The target is a lipase with this sequence: MTAFLLIWSPKKWPWPELPDVARRVATGIAVADVWGCGFARGILPGDRVFLHRVAMEPKGIFGSGYVTRAPYEVPDPATKRGYRLCIDFVYDWLVDAHQQVVIPRDSLRAHPFSVQTWDAQSSGTVIKPIAEGALEKRWAELTGKRKPPALGAPAGPVRSSKGSAHAAAAEARAPSAKTPAGKRPPER

The starting design was a 65-residue minibinder: MSPNDEKAGRRGYQKALNDGREFFAKNRKNKDRRARIARGLRFLITLARGEVKKELEELLKEVEQ

A model of the two together, with the target as the first chain:
Amino acid sequence: MTAFLLIWSPKKWPWPELPDVARRVATGIAVADVWGCGFARGILPGDRVFLHRVAMEPKGIFGSGYVTRAPYEVPDPATKRGYRLCIDFVYDWLVDAHQQVVIPRDSLRAHPFSVQTWDAQSSGTVIKPIAEGALEKRWAELTGKRKPPALGAPAGPVRSSKGSAHAAAAEARAPSAKTPAGKRPPER
Amino acid sequence: MSPNDEKAGRRGYQKALNDGREFFAKNRKNKDRRARIARGLRFLITLARGEVKKELEELLKEVEQ
């Protein structure tokens, strides 16, 4: 299925609430959020998203989730067209990227990750299938968060019990802070 | 988990459930879109509890029929 890249530039949007959001995600509750998706109108509910911190160290992929609402227009007088497209999604993993990331940007230089432009200028970039496959494998190894099977697909192979060891400990490190994400555009 | 976190999570699940029902209703004949919804629902079910979990499981059942 399709995976999309969501970009966070701390130079453009400081996101002081991130530690609290990551703490809430680590408790296993549903934590929804909103993200600008550039010009991408092909994002659908159930699609995969990965969050990528750019511009300032630590750089890399620091979160993942699933789309719950397809792109919708949000008024934005700062743009030429007068609006920006946004999606809603729910996190399945999030770390406090002020402190650390899950997959460092440098590790994305190797094939097959290298086929993907990771430092896209806007969110909503489709992650190329070969890079997405490798990304999901690496993500599952580091977090234990696997993408669920598709509708109508044959049951996948029985997962090895050795490989199911506890998602690497959810490392909740968040101080408490509220997220006002609904009004703040995360667009780069 | 604090009581406030639990209440916020429940509201987040209810919105996602409502959005999922609406999208499925509009896309009942589209196999690819149903497969995408089903993947998202399986994820939400892993986090959900109680009655919301049952409602999500019921929707997944309908999507997969």
């Amino acid at each position: 299925m399709t995976a999309f890249l969501l970009i966070w530039s701390p130079k453009k949007w400081p996101w002081p609430e991130l530690p609290d959001v990551a703490r809430r995600v680590a408790t296993g509750i549903a934590v929804a959020d909103v993200w600008g998706c550039g010009f991408a109108r092909g994002i659908l509910p159930g699609d995969r998203v990965f969050l990528h911190r750019v511009a300032m160290e630590p750089k890399g992929i620091f979160g993942s989730g699933y789309v719950t609402r397809a792109p919708y227009e949000v008024p934005d007088p700062a743009t030429k067209r007068g609006y920006r497209l946004c999606i809603d999604f729910v996190y399945d993993w999030l770390v406090d990227a002020h402190q650390q990331v899950v997959i460092p940007r440098d590790s994305l230089r190797a094939h097959p990750f290298s086929v993907q432009t990771w430092d896209a200028q806007s969110s909503g970039t489709v992650i190329k299938p070969i890079a997405e496959g490798a990304l999901e494998k690496r993500w599952a190894e580091l977090t234990g968060k696997r993408k669920p099977p598709a509708l109508g697909a044959p049951a996948g192979p029985v997962r090895s019990s050795k490989g199911s060891a506890h998602a690497a400990a959810a490392e909740a490190r968040a101080p408490s802070a509220k997220t006002p994400a609904g009004k703040r555009p995360p667009e780069r | 988990m604090s009581p406030n976190d639990e209440k916020a999570g429940r509201r987040g699940y209810q919105k996602a459930l409502n959005d999922g029902r609406e999208f499925f209703a509009k896309n009942r004949k589209n196999k690819d879109r149903r497969a995408r919804i089903a993947r998202g629902l399986r994820f939400l079910i892993t986090l959900a509890r109680g009655e919301v979990k049952k409602e999500l499981e019921e929707l997944l059942k309908e999507v997969e029929q």

The site spanned several strands of the lipase, including Y66 to R69 and D88 to D92, and the loops around A30 and P45. The binder faced it mainly with the first two of its three helices. All structures and binding effects here were computed, and none was measured. Each mutant was built on and compared with the template, the best design up to that point.

The first mutant was K15R/F23Y, both in helix 1. K15 formed a salt bridge with the target's D88, near the like-charged R69, while F23 rested against the target's L44 and P45. Against the target, this variant was predicted to perform worse than the template. It could not be placed reliably, so neither the larger charged group nor the added hydroxyl could be singled out.

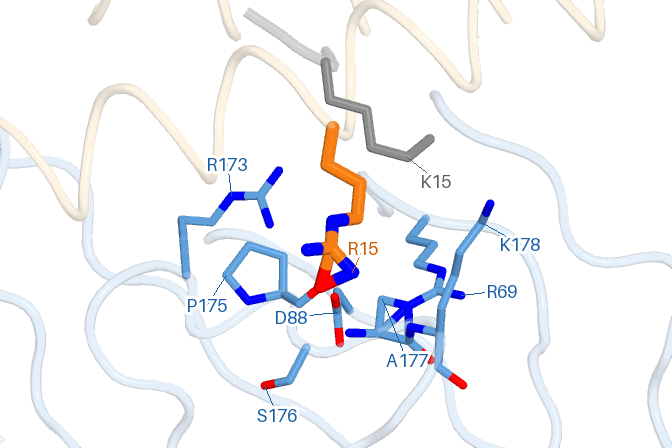
K15R near target residues R69 and D88, with the old side chain in gray, the new one in orange and the target's residues in blue. Only one of the repeated predictions is pictured each time, with dashes for its possible hydrogen bonds; the description keeps to bonds found in a majority of the models.

In helix 2, D32 had no consistent partner, whereas R36 had a hydrogen bond to the target's T2, contact with its L44 and a salt bridge to its D47. With D32I/R36T, predicted affinity worsened sharply. No dependable pose emerged, but threonine is short and uncharged, so losing the arginine's interactions was a plausible cause.

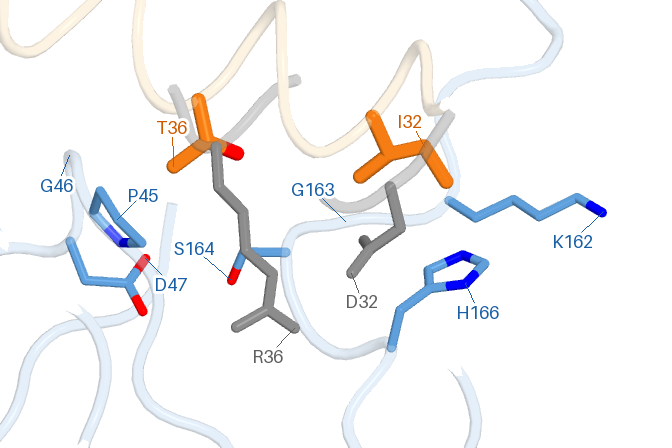
R36T and D32I, with target residues including P45, G46 and D47.

E64F put an aromatic ring at the end of helix 3, where the glutamate lay against the target's L151. The computed call: worse. Phenylalanine might seem a natural neighbor for leucine, but the binder's placement became uncertain, and the contacts did not explain why.

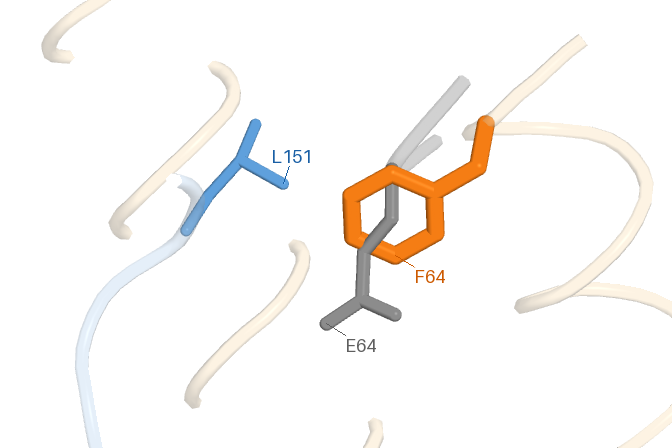
E64F laid onto the earlier design's pose, beside target residue L151.

D5E/R34K preserved both charges. D5, in helix 1, formed salt bridges with the target's R23 and R24, while R34, in helix 2, had no lasting contact. The direction of modelled binding was steeply downward. Keeping the charges was apparently not enough, though without a trustworthy pose the cause stayed unclear.

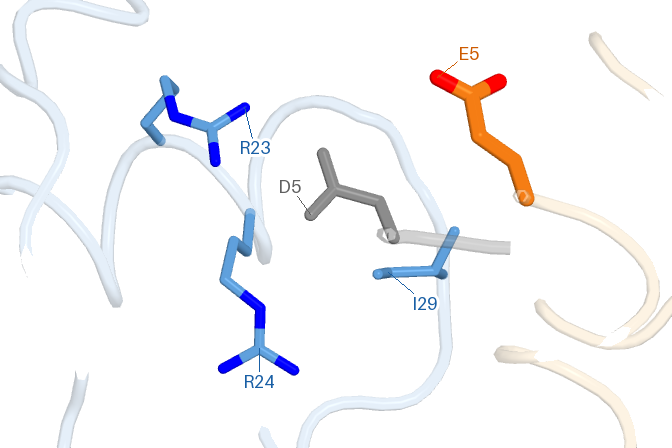
D5E laid onto the earlier design's pose, with target residues R23, R24 and I29.

I37V/E64D shortened two side chains by one carbon each. I37, in helix 2, grazed the target's P45, and E64 touched its L151. What happened to predicted binding was that it fell a long way. The complex was too uncertain to interpret, and either mutation could have been responsible.

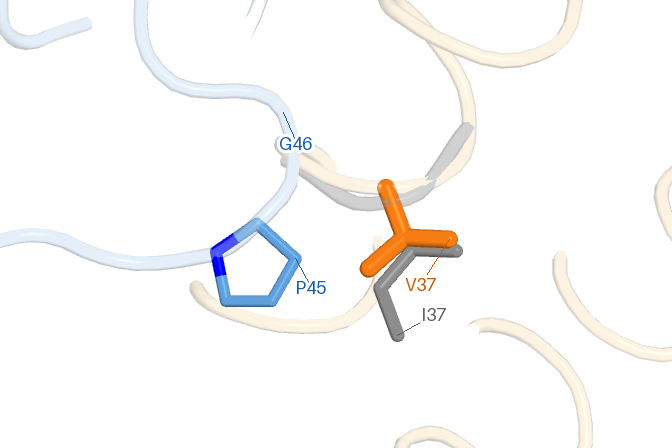
I37V laid onto the earlier design's pose, with target residues P45 and G46.

G9T/A35K enlarged two small residues. G9, in helix 1, brushed the target's I29 and A30, and A35, in helix 2, sat against its L151. What the pair did, basically, was give predicted binding a large boost, and it became the template.

Neither new side chain held a steady contact. Instead the binder shifted, bringing its R42 against the target's A150 and its L47 against the target's A30. Binder M1 left target I29, and binder D5 lost its salt bridge to target R23. The benefit may have come from this repositioning, but neither mutation could be credited alone.

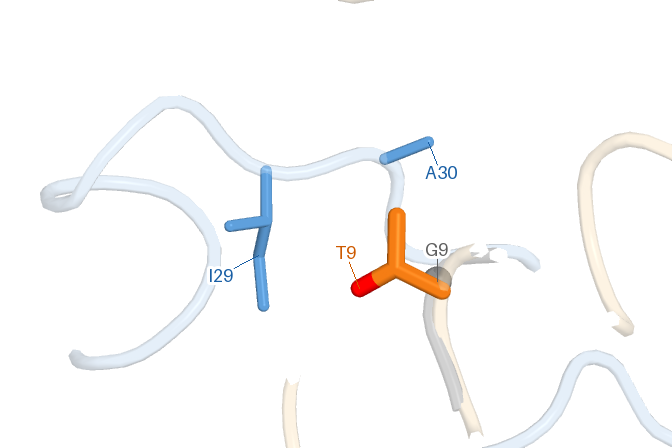
G9T with target residues I29 and A30, the old binder laid onto the new pose.

I37L moved the branch point of the side chain that skimmed the target's P45. This mutant was predicted to perform better than the template, and replaced it. The pose shifted, the backbone of L37 hydrogen-bonded to that of target P45, and binder R42 lost contact with target L151. Leucine generally suits helices better than beta-branched isoleucine or valine, which may have helped helix 2 settle against the loop.

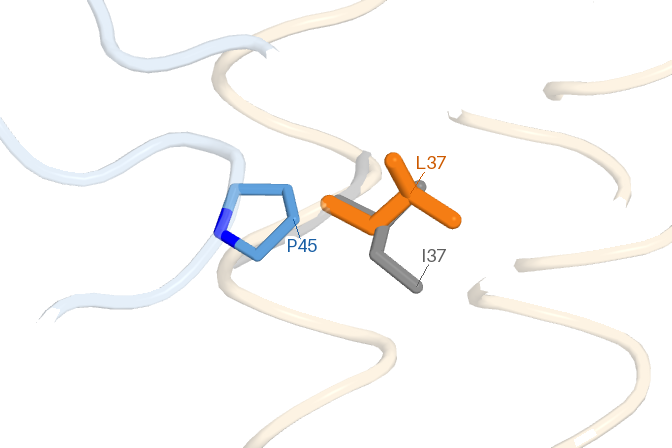
I37L beside target residue P45.

F43V removed a ring from helix 2 that nestled among the target's Y66, V90, Y91 and D92. Expected affinity worsened greatly. The binder took a different pose, in which valine reached only Y66. It was probably too small to cover this largely hydrophobic patch of strands.

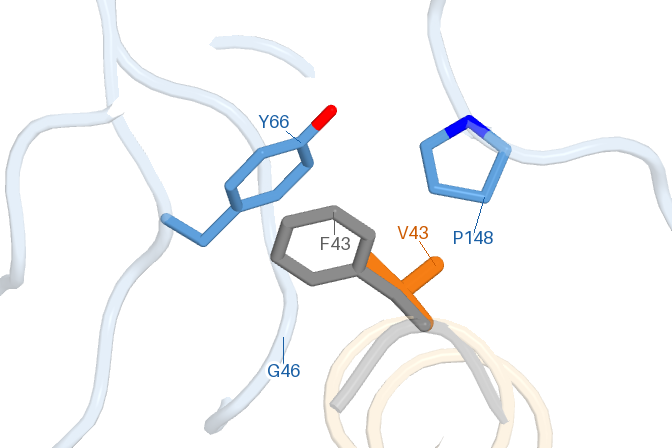
F43V with target residues G46, Y66 and P148, the old binder laid onto the new pose.

R36Q/F43M exchanged that same ring for a flexible chain, and neutralized the residue that engaged the target's T2, L44 and D47. The predicted call: far worse. No reliable pose was found. Glutamine cannot form a salt bridge and methionine lacks a flat aromatic face, so either loss, or both, may have mattered.

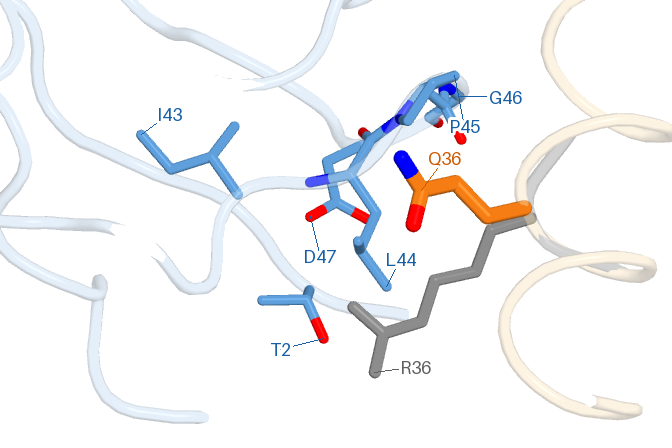
R36Q laid onto the earlier design's pose, with target residues including T2, L44 and D47.

K15H/L47Y changed the lysine paired with the target's D88 and a helix 2 leucine that, in this template, touched the target's H166. Computed binding headed sharply downward. In a different pose, H15 lay against target R69 with no salt bridge to D88, and Y47 only grazed target Y66 and D92. The lost charge pair or the tyrosine's bulk could have been to blame.

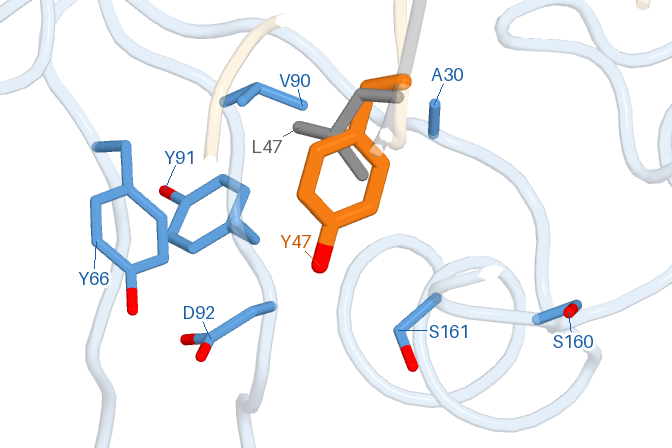
L47Y with target residues including Y66 and D92, the old binder laid onto the new pose.

F43E placed a carboxylate where the ring had met the target's Y66, V90, Y91 and D92. What happened to modelled binding was that it dropped steeply. In the shifted pose, E43 touched and hydrogen-bonded to Y66, but gave up V90 and Y91 and sat near the negative D92. The hydrogen bond probably could not repay the repulsion and lost hydrophobic contact.

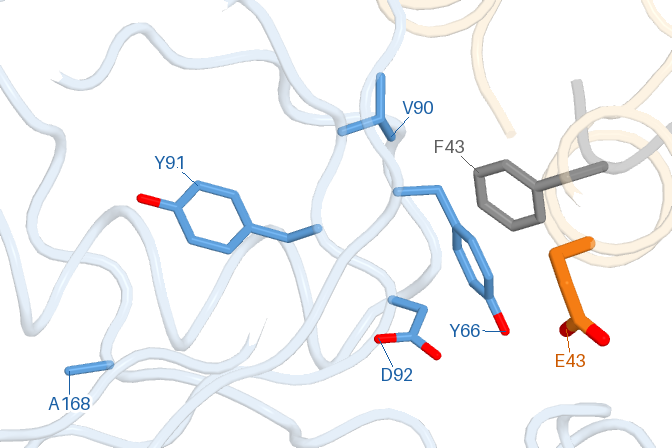
F43E with target residues including Y66, V90, Y91 and D92.

G12V/G40A replaced a glycine in each of the first two helices. G12 had only glancing contact with the target's A169, as did G40 with its G46. What this did was raise predicted binding substantially, and both mutations were carried forward.

V12 now rested on the target's A30 and A32, and A40 on its P45. As the pose shifted, binder D5, R39 and L44 gained contacts with target I29, G46 and T68, respectively, while binder L37 lost its backbone hydrogen bond. The small nonpolar side chains likely filled gaps, and replacing glycine may also have steadied the helices.

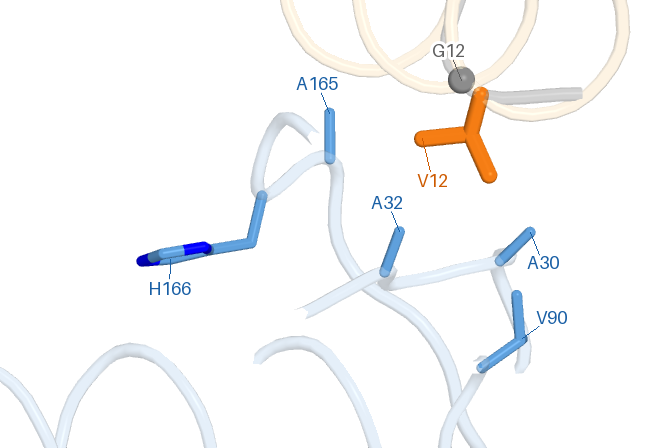
G12V with target residues including A30 and A32, the old binder laid onto the new pose.

A40G kept V12 but removed the methyl group touching the target's P45. This variant was predicted to perform far worse than the template. The binder adopted another pose, with glycine merely brushing target P45 and G46. This single mutation showed that alanine mattered, at least alongside V12, perhaps through both fit and helix stability.

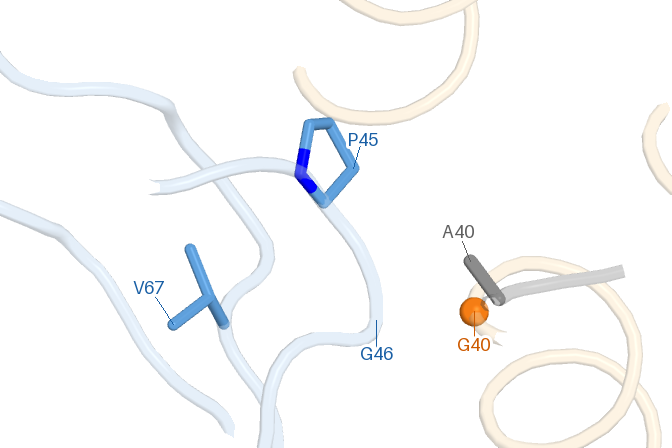
A40G with target residues P45, G46 and V67.

N4A trimmed a residue early in helix 1 that had no regular target partner. Predicted affinity was about maintained, and the template was kept. Alanine found no partner either, although the pose shifted and binder R39 lost its hydrogen bond to the backbone of target G46. Position 4 seemed to contribute little.

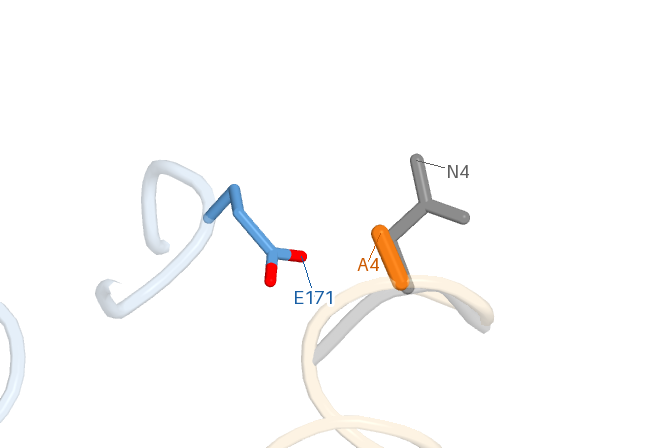
N4A with target residue E171, the old binder laid onto the new pose.

T9M/T46F swapped two threonines for larger hydrophobic residues. T9 by now touched the target's A30, and T46, in helix 2, its V158. The computed call: far worse. M9 made no steady contact, and F46 met target P149 instead. The binder shifted, its F43 gaining target P148 and its R39 losing the hydrogen bond to target G46. That bond also vanished with N4A at no clear cost, so poorly accommodated bulk at one or both positions was the likelier explanation.

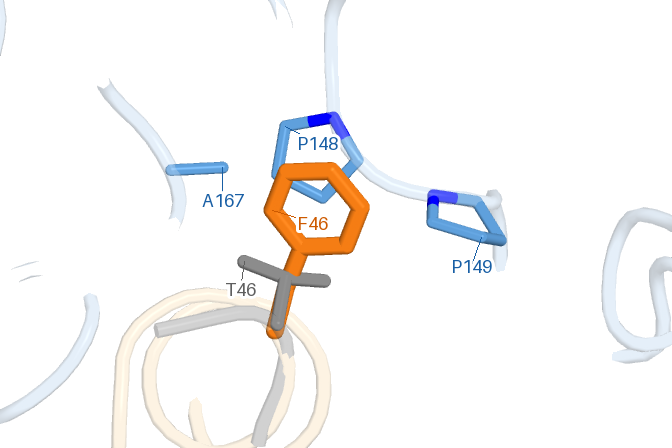
T46F with target residues P148, P149 and A167, the old binder laid onto the new pose.

The best design in the series was G9T/G12V/A35K/I37L/G40A, which had a confidently modelled interface and was predicted to bind far better than the start.

Its sequence: MSPNDEKATRRVYQKALNDGREFFAKNRKNKDRRKRLARALRFLITLARGEVKKELEELLKEVEQ

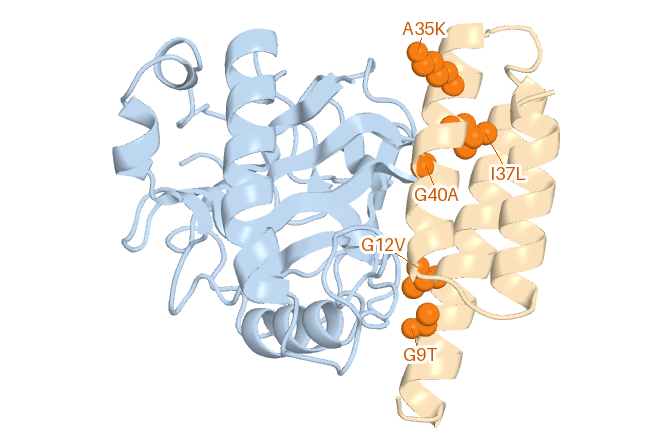
The whole final complex, with the target in pale blue, the binder in pale orange and the side chains that differ from the start as orange spheres.

Against this lipase, the predictions favored a binder anchored by helix 2. That meant phenylalanine at 43 over the target's Y66, V90 and Y91, alanine at 40 against its P45, and leucine at 37. Arginine at 36, paired with target D47, also looked important, though it was never changed alone. On helix 1, the favored design set a compact hydrophobic V12 against target A30 and A32, and kept K15 by target D88 and F23 by target L44 and P45. Binder T9 and K35 were supported only as a pair.

The clearest things to avoid were a small or acidic residue at binder position 43 and glycine at 40, with a lesser predicted penalty for phenylalanine at 64. The double mutants argued more tentatively against removing the positive charge at 15 or 36, or placing bulkier side chains at 9, 46 or 47 than the final design carried.